Nanobody variants against a peptidase C39 domain-containing protein

The target is a peptidase C39 domain-containing protein, and the sequence used here may be just one domain of it. The nanobody's site consists mostly of helices and loops, with a small contribution from a strand.

Target sequence: MKNPQTRALMIGKYGCLAMCYLYCMGIIPESEGEMIKHISTAMDKGLLDEECTVLNASALLHFFTGKNWHVEKKEIKDISRIKGPTPVRYVYFDEKGKEHGHWVVVEDGKIVFNSISNSVCVKIGKPASARIITLYK

Starting nanobody (VHH): QVQLQESGGGLVQPGGSLRLSCAASGDISSFGRMGWYRQSPGKQRELVATIYGYGNTDHVYSVKGRFTISRENAKNAWYLQMNSLKPEDTGVYYCHALSFRREKSWGQGTQVTVSS

The predicted pose of the binder on its target:
């Protein structure tokens, strides 16, 4: 699905994890338009699907940095011990029991990047999982 | 901490050209973003052009077709080629870099003056 209007919508709805990875790698754009451009480039390269699913996190990070990264999924209950910049998924369950999730970047125990400034997931939810990023030596 | 030093500024007539250089004290292949900003008299510092570590470039509308950002990893430097200069381009030009560890570096600035 390569309709420009649909792509922009999907990036806005589902692109938060991809944006978190870019933030961790220093691809910090001056505008929302620049962020959309980066995500769209990754989609054109087949690193993200049309719904912004990160198909291979290490490959995504390698494309943007030229370096080899390892990414480990880890369940977490709080952010207090997270040191380096790390994507973290916050989750809450609504009145009907439906799960809602949103990704932010945490560094030194604090949220330092959030693509949605008033995210309900962050306000009333809890951290549930992290993507631990390390550089191969 | 990577240190950045601009060079190449000066006085030029309208329609002229200048090439700015930013020399880095460290390996620029570790930068996620490199760029140029300017501060015109009476205005806030504004982005001019950006080159990302993966190769993509962006230029603000007012300089498209006239300015070109580029880099040379072997020399740990990036450049701003400024053609068809206008009096409105007058200002202090700063180079800026952001590493993949999100460390920020700024140069000291170089004056560009476009006047008769």
């Amino acid at each position: 699905m390569k309709n420009p209007q649909t792509r922009a919508l999907m990036i806005g709805k589902y692109g938060c994890l991809a944006m978190c990875y870019l933030y961790c790698m220093g691809i910090i754009p001056e505008s929302e338009g620049e962020m959309i451009k980066h995500i769209s480039t990754a989609m054109d390269k087949g690193l993200l699907d049309e719904e912004c699913t990160v198909l291979n996190a290490s490959a995504l990070l390698h494309f943007f940095t030229g370096k080899n990264w390892h990414v480990e999924k880890k369940e977490i209950k709080d952010i207090s011990r997270i040191k380096g910049p790390t994507p973290v998924r916050y989750v809450y369950f609504d009145e009907k029991g439906k799960e809602h999730g949103h990704w932010v970047v945490v560094e030194d125990g604090k949220i330092v990047f959030n693509s949605i400034s008033n995210s309900v997931c962050v306000k009333i939810g809890k951290p549930a999982s992290a993507r631990i990023i390390t550089l191969y030596k | 901490q990577v240190q950045l030093q601009e060079s190449g500024g000066g006085l030029v007539q309208p329609g002229g050209s200048l090439r700015l250089s930013c020399a880095a004290s460290g390996d620029i292949s570790s930068f996620g973003r490199m760029g140029w900003y300017r501060q015109s008299p009476g205005k806030q510092r504004e982005l001019v052009a950006t080159i990302y570590g993966y190769g993509n470039t962006d230029h603000v509308y007012s300089v498209k077709g006239r300015f070109t950002i580029s880099r040379e990893n072997a020399k740990n430097a990036w450049y701003l080629q400024m053609n068809s200069l206008k009096p409105e381009d007058t200002g202090v030009y700063y180079c800026h870099a952001l590493s993949f560890r999100r460390e920020k570096s700024w140069g000291q600035g170089t004056q560009v003056t476009v006047s008769s």

Numbering runs sequentially along each chain and follows no antibody scheme. All structures and outcomes here come from computation, not from experiment.

At the start, the binder's R33, Y37 and L47 gather around target E30. In CDR2, Y52 and Y54 meet target H38 and nearby hydrophobic residues, while CDR3 reaches target Y23, M25, G26 and E107. Each variant is compared with the baseline, the best design up to that point.

The first variant, S30E/Y54F, is a better predicted binder. In CDR1, the binder's S30 only grazes target K67, whereas glutamate forms a salt bridge with it. In CDR2, F54 gives up the tyrosine's hydrogen bond to target H38, keeps its contacts with H38, F63 and F64, and adds I27. Nearby, binder T50 and N56 gain hydrogen bonds to target E34 and H38, respectively, and binder D58 loses its salt bridge to target K37. Both changes make chemical sense, but this variant cannot divide the credit. Both enter the baseline.

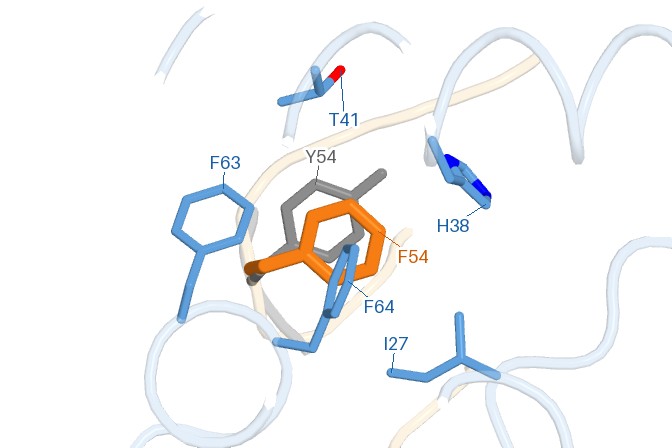
Y54F beside target I27, H38, T41, F63 and F64, with the old side chain in gray, the new one in orange and target residues in blue. Only one of the repeated predictions is pictured each time, with dashes for its possible hydrogen bonds; only those that persist from model to model count as bonds in the text.

Y52H, in CDR2, gives a predicted loss. The tyrosine lies against target I27, E34 and H38 and hydrogen-bonds to E34. With histidine the complex has no reliable placement, so the contacts cannot say why it fares worse.

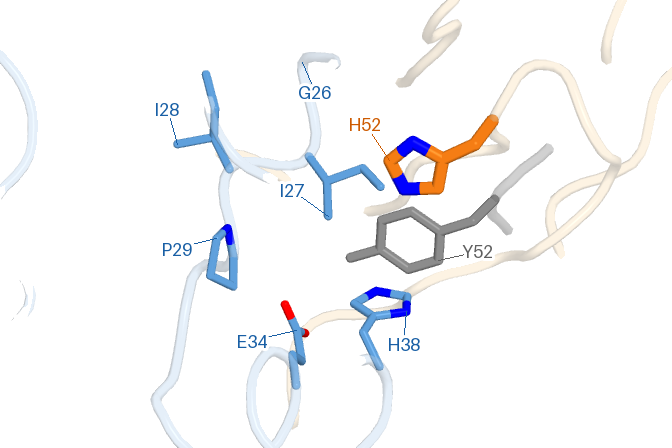
Y52H near target I27, E34 and H38.

For R33K/N56E, the predicted effect is strongly negative. R33, in CDR1, hydrogen-bonds to the backbone of target I28 and pairs with target E30, while N56, in CDR2, hydrogen-bonds to target H38 and T41. Lysine keeps the charge but has fewer hydrogen-bond donors, and glutamate adds a negative charge. Either could be responsible, and the binding mode is left uncertain.

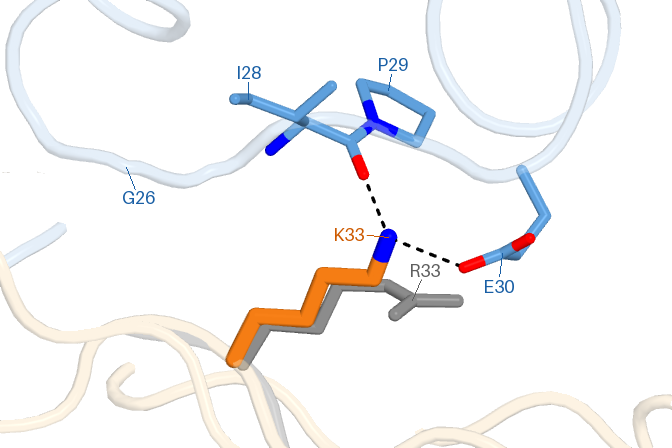
R33K with target G26, I28, P29 and E30.

R102H makes a much poorer predicted binder. This CDR3 arginine runs along target Y23, G26, I28 and P85 and forms a salt bridge with E107. No dependable arrangement emerges for histidine, which is shorter and mostly neutral and probably cannot supply that ion pair.

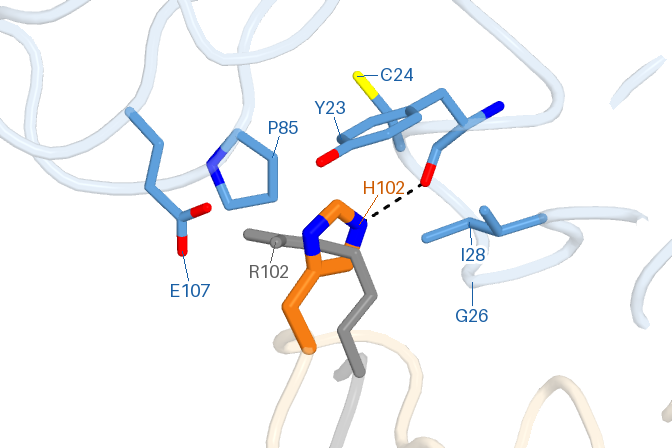
R102H among target Y23, I28, P85 and E107.

E30T brings a predicted loss. It removes the binder carboxylate that pairs with target K67, and the complex is no longer placed with confidence. This suggests that the acid has value of its own.

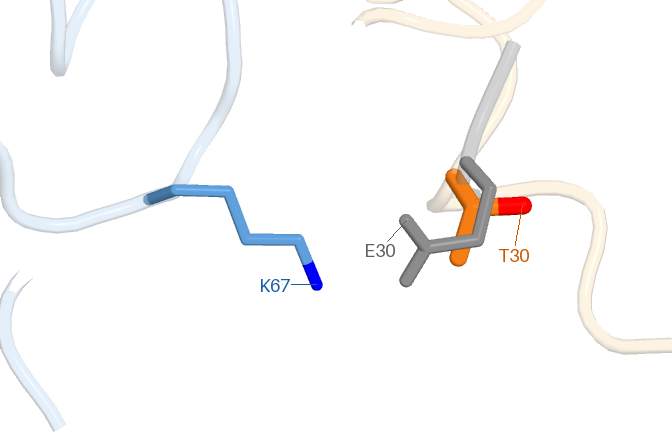
Binder E30T next to target K67.

G32A, in CDR1, produces a large predicted loss. The glycine makes only glancing contact with target M25, G26 and I27, and the alanine variant yields no trustworthy structure of the complex. There may be no room for a methyl group, or the loop may need glycine's backbone freedom.

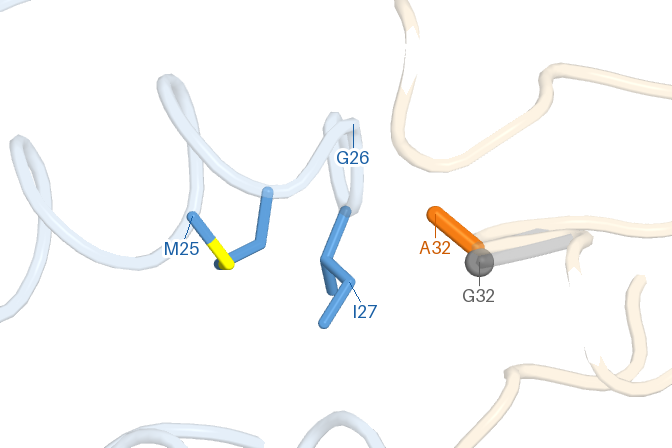
G32A laid onto the earlier design's pose, by target M25, G26 and I27.

The predicted effect of R102M is strongly negative. Methionine offers a long, flexible chain that could follow arginine's path past target Y23 and P85, but it has no charge for E107. Its placement is unresolved. Taken with histidine, this points to a need for positive charge at the end of a long side chain.

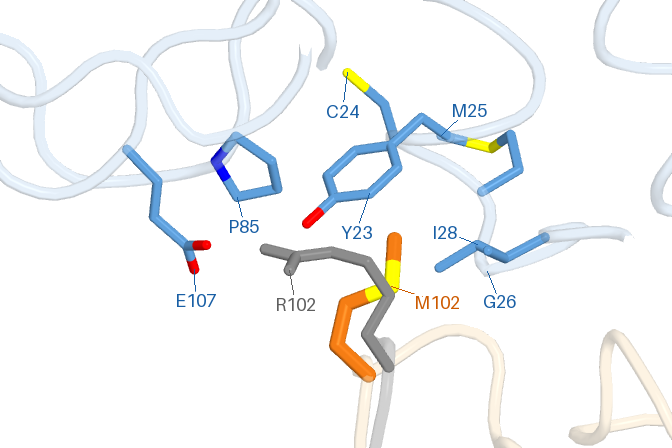
R102M laid onto the earlier design's pose, with target Y23, I28, P85 and E107.

G53S is a better predicted binder. This CDR2 glycine has no consistent contact with the target, while serine hydrogen-bonds to the backbone of target F64. A small polar group seems to fit here, even though binder T50 loses its hydrogen bond to target E34. S53 joins the baseline.

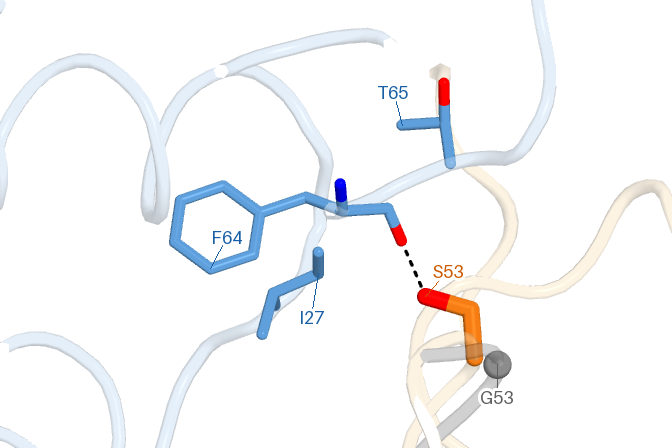
G53S near target I27, F64 and T65.

F54Y/R102Q results in a large predicted loss. It returns a hydroxyl to the ring that sits among target I27, H38, F63 and F64, and removes the charge facing target E107. The model finds no convincing binding mode. The result agrees with the other replacements of R102, though either change could contribute.

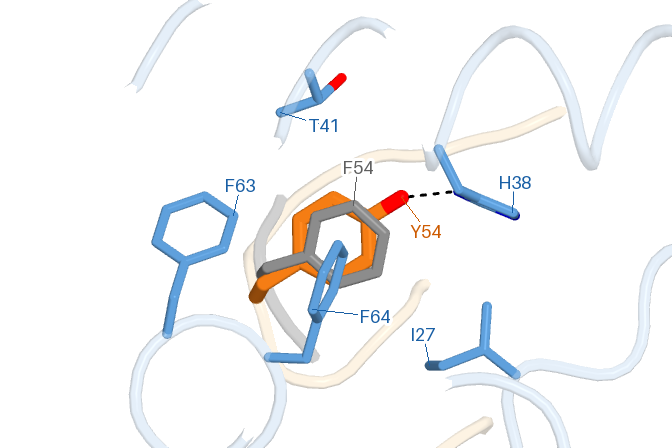
F54Y with target I27, H38, T41, F63 and F64.

With G32L, the nanobody is a much poorer predicted binder. Leucine puts a bulky group where glycine skims target M25, G26 and I27, and the docking is uncertain. As with alanine, crowding or a disturbed loop is a plausible cause.

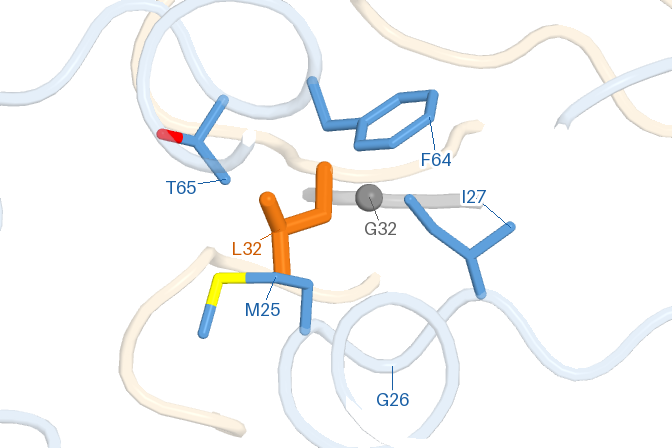
G32L beside target M25, G26, I27, F64 and T65.

S53Y/F54Y has a negative predicted effect. Y53 trades serine's hydrogen bond to the target F64 backbone for contact with T65 and G66. Y54 hydrogen-bonds to target H38 and touches T41 but leaves I27, while binder N56 loses its hold on H38 and leans on target K37. The new contacts apparently do not repay the old ones, and the two changes cannot be separated.

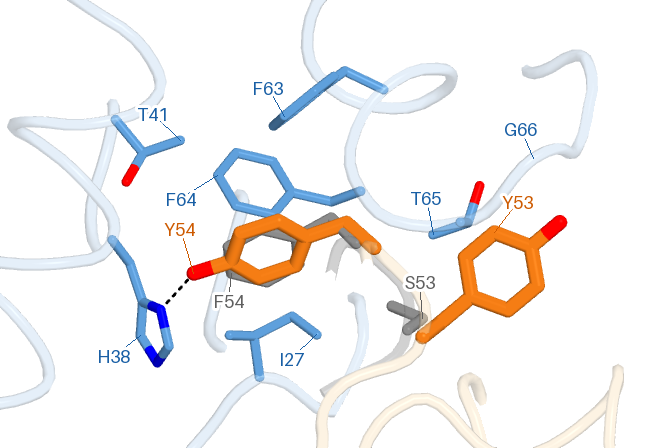
S53Y/F54Y near target I27, H38, F63, F64, T65 and G66.

L98V, in CDR3, gives a predicted gain. Leucine touches target G26 and I28, and valine touches only G26. Losing a contact does not explain an improvement, though the smaller, branched side chain may fit more easily. V98 is carried forward.

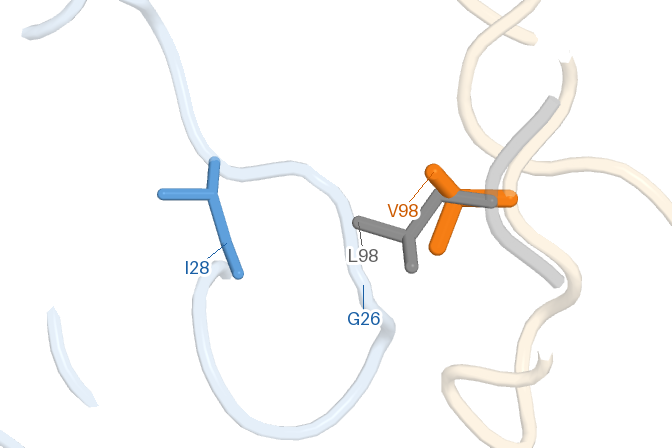
L98V by target G26 and I28.

D58E leaves predicted binding about the same. Either acid at this CDR2 position rests against target E34, so the like-charge pairing persists. Binder Y52 exchanges its interactions with E34 for contact with target P29, with no evident net effect. The baseline keeps D58.

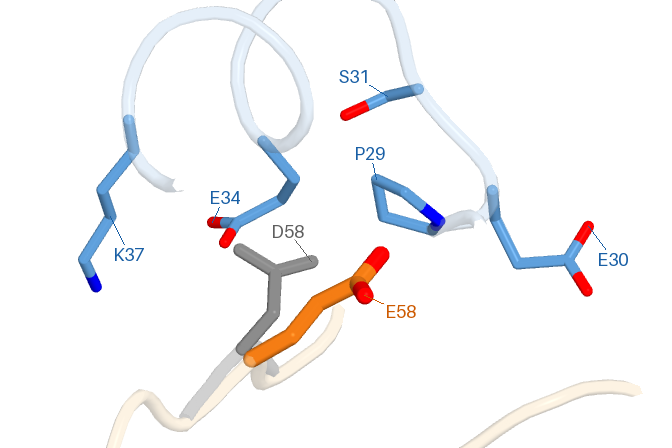
D58E near target E34 and K37.

For Y52T, the predicted effect is positive. Threonine keeps the contact with target H38 but gives up I27 and E34, including the hydrogen bond. Around it, binder R33 switches its salt bridge from target E30 to E34, binder Y37 settles against target E30, F54 reaches target L22, and D58 eases away from E34. Removing the ring may let these neighbors sit better, which histidine, itself a ring, might not allow. T52 becomes part of the baseline.

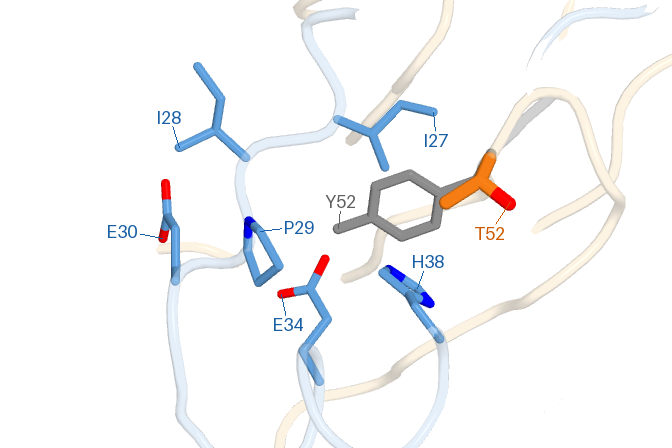
Y52T with target I27, E30, E34 and H38.

T50K, in CDR2, leads to a large predicted loss. Threonine only brushes target E34, whereas lysine forms salt bridges with target E30 and E34. However, binder R33 moves from E34 back to target E30, and binder Y37 loses both its hydrogen bond and its packing with that residue. The added charge seems to compete for acids that already have good partners.

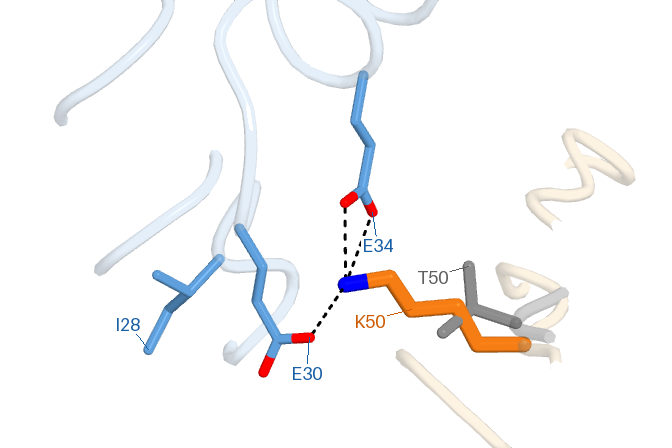
T50K near target I28, E30 and E34.

F54Y on its own is a much poorer predicted binder. Tyrosine keeps target I27, F63 and F64 and hydrogen-bonds to H38, but the ring no longer lies against L22 or H38. Binder N56 also loses its packing with H38. The hydroxyl alone is therefore costly in this baseline, probably because it keeps the ring from seating in a largely hydrophobic patch.

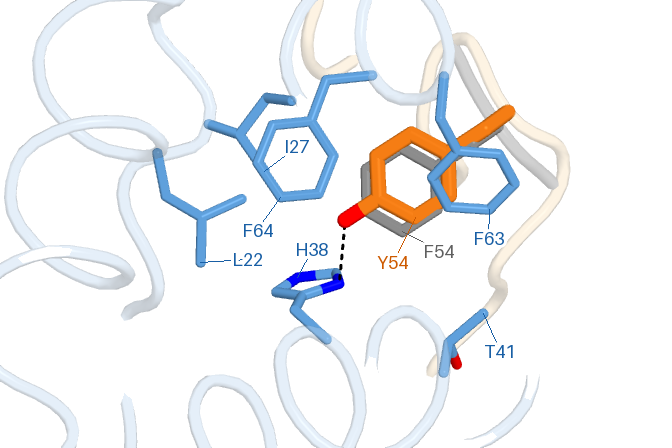
F54Y among target L22, I27, H38, F63 and F64.

R33D/N56I has a strongly negative predicted effect. Aspartate reverses the charge that pairs with target E34, and isoleucine cannot make asparagine's hydrogen bonds to target H38 and T41. No credible complex is obtained, and the blame cannot be assigned to one change.

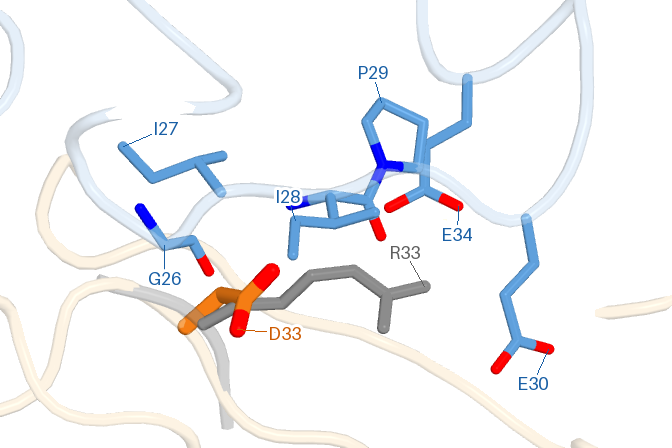
R33D laid onto the earlier design's pose, near target I28, E30 and E34.

R33I gives a large predicted loss. The hydrogen bond to the target I28 backbone and the salt bridge to E34 both disappear. Isoleucine finds no lasting contact, and the nanobody shifts on the target, which suggests that arginine helps fix its position.

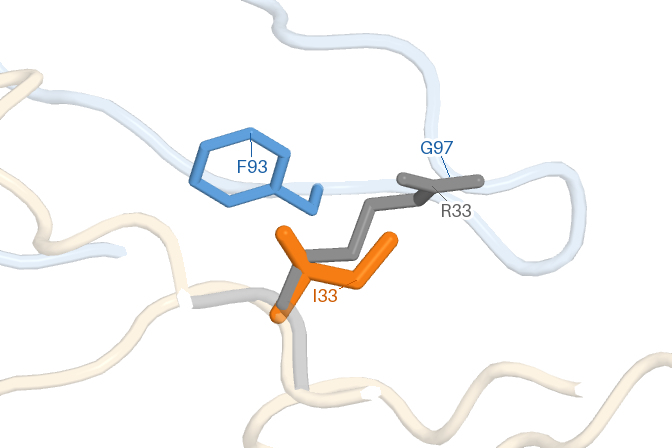
R33I with the old binder laid onto the new pose, showing target F93 and G97.

The best design overall is S30E/Y52T/G53S/Y54F/L98V. It is a much better predicted binder than the starting nanobody, and its interface is modelled with confidence.

Final nanobody: QVQLQESGGGLVQPGGSLRLSCAASGDISEFGRMGWYRQSPGKQRELVATITSFGNTDHVYSVKGRFTISRENAKNAWYLQMNSLKPEDTGVYYCHAVSFRREKSWGQGTQVTVSS

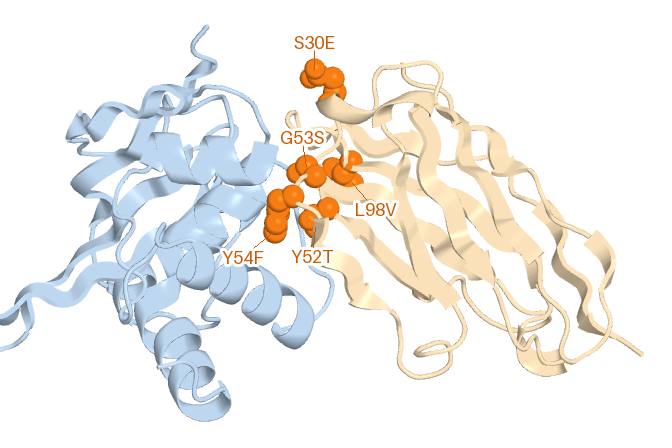
The whole final complex, with the target in pale blue, the binder in pale orange and side chains that differ from the start as orange spheres.

The predictions favor a binder that meets this target's charges at specific places: arginine at 33 for target E34 and the I28 backbone, arginine at 102 for target E107, and glutamate at 30 for target K67. They favor phenylalanine at 54 for the patch formed by target L22, I27, H38, F63 and F64. Smaller residues suit the surrounding binder positions: glycine at 32, threonine at 52, serine at 53 for the target F64 backbone, and valine at 98. Binder Y37, L47, N56 and F100 also contribute modelled contacts, though none is tested alone. The predictions argue against replacing either arginine, enlarging G32, adding a hydroxyl to F54, or placing a lysine at 50, where new salt bridges come at the expense of existing contacts.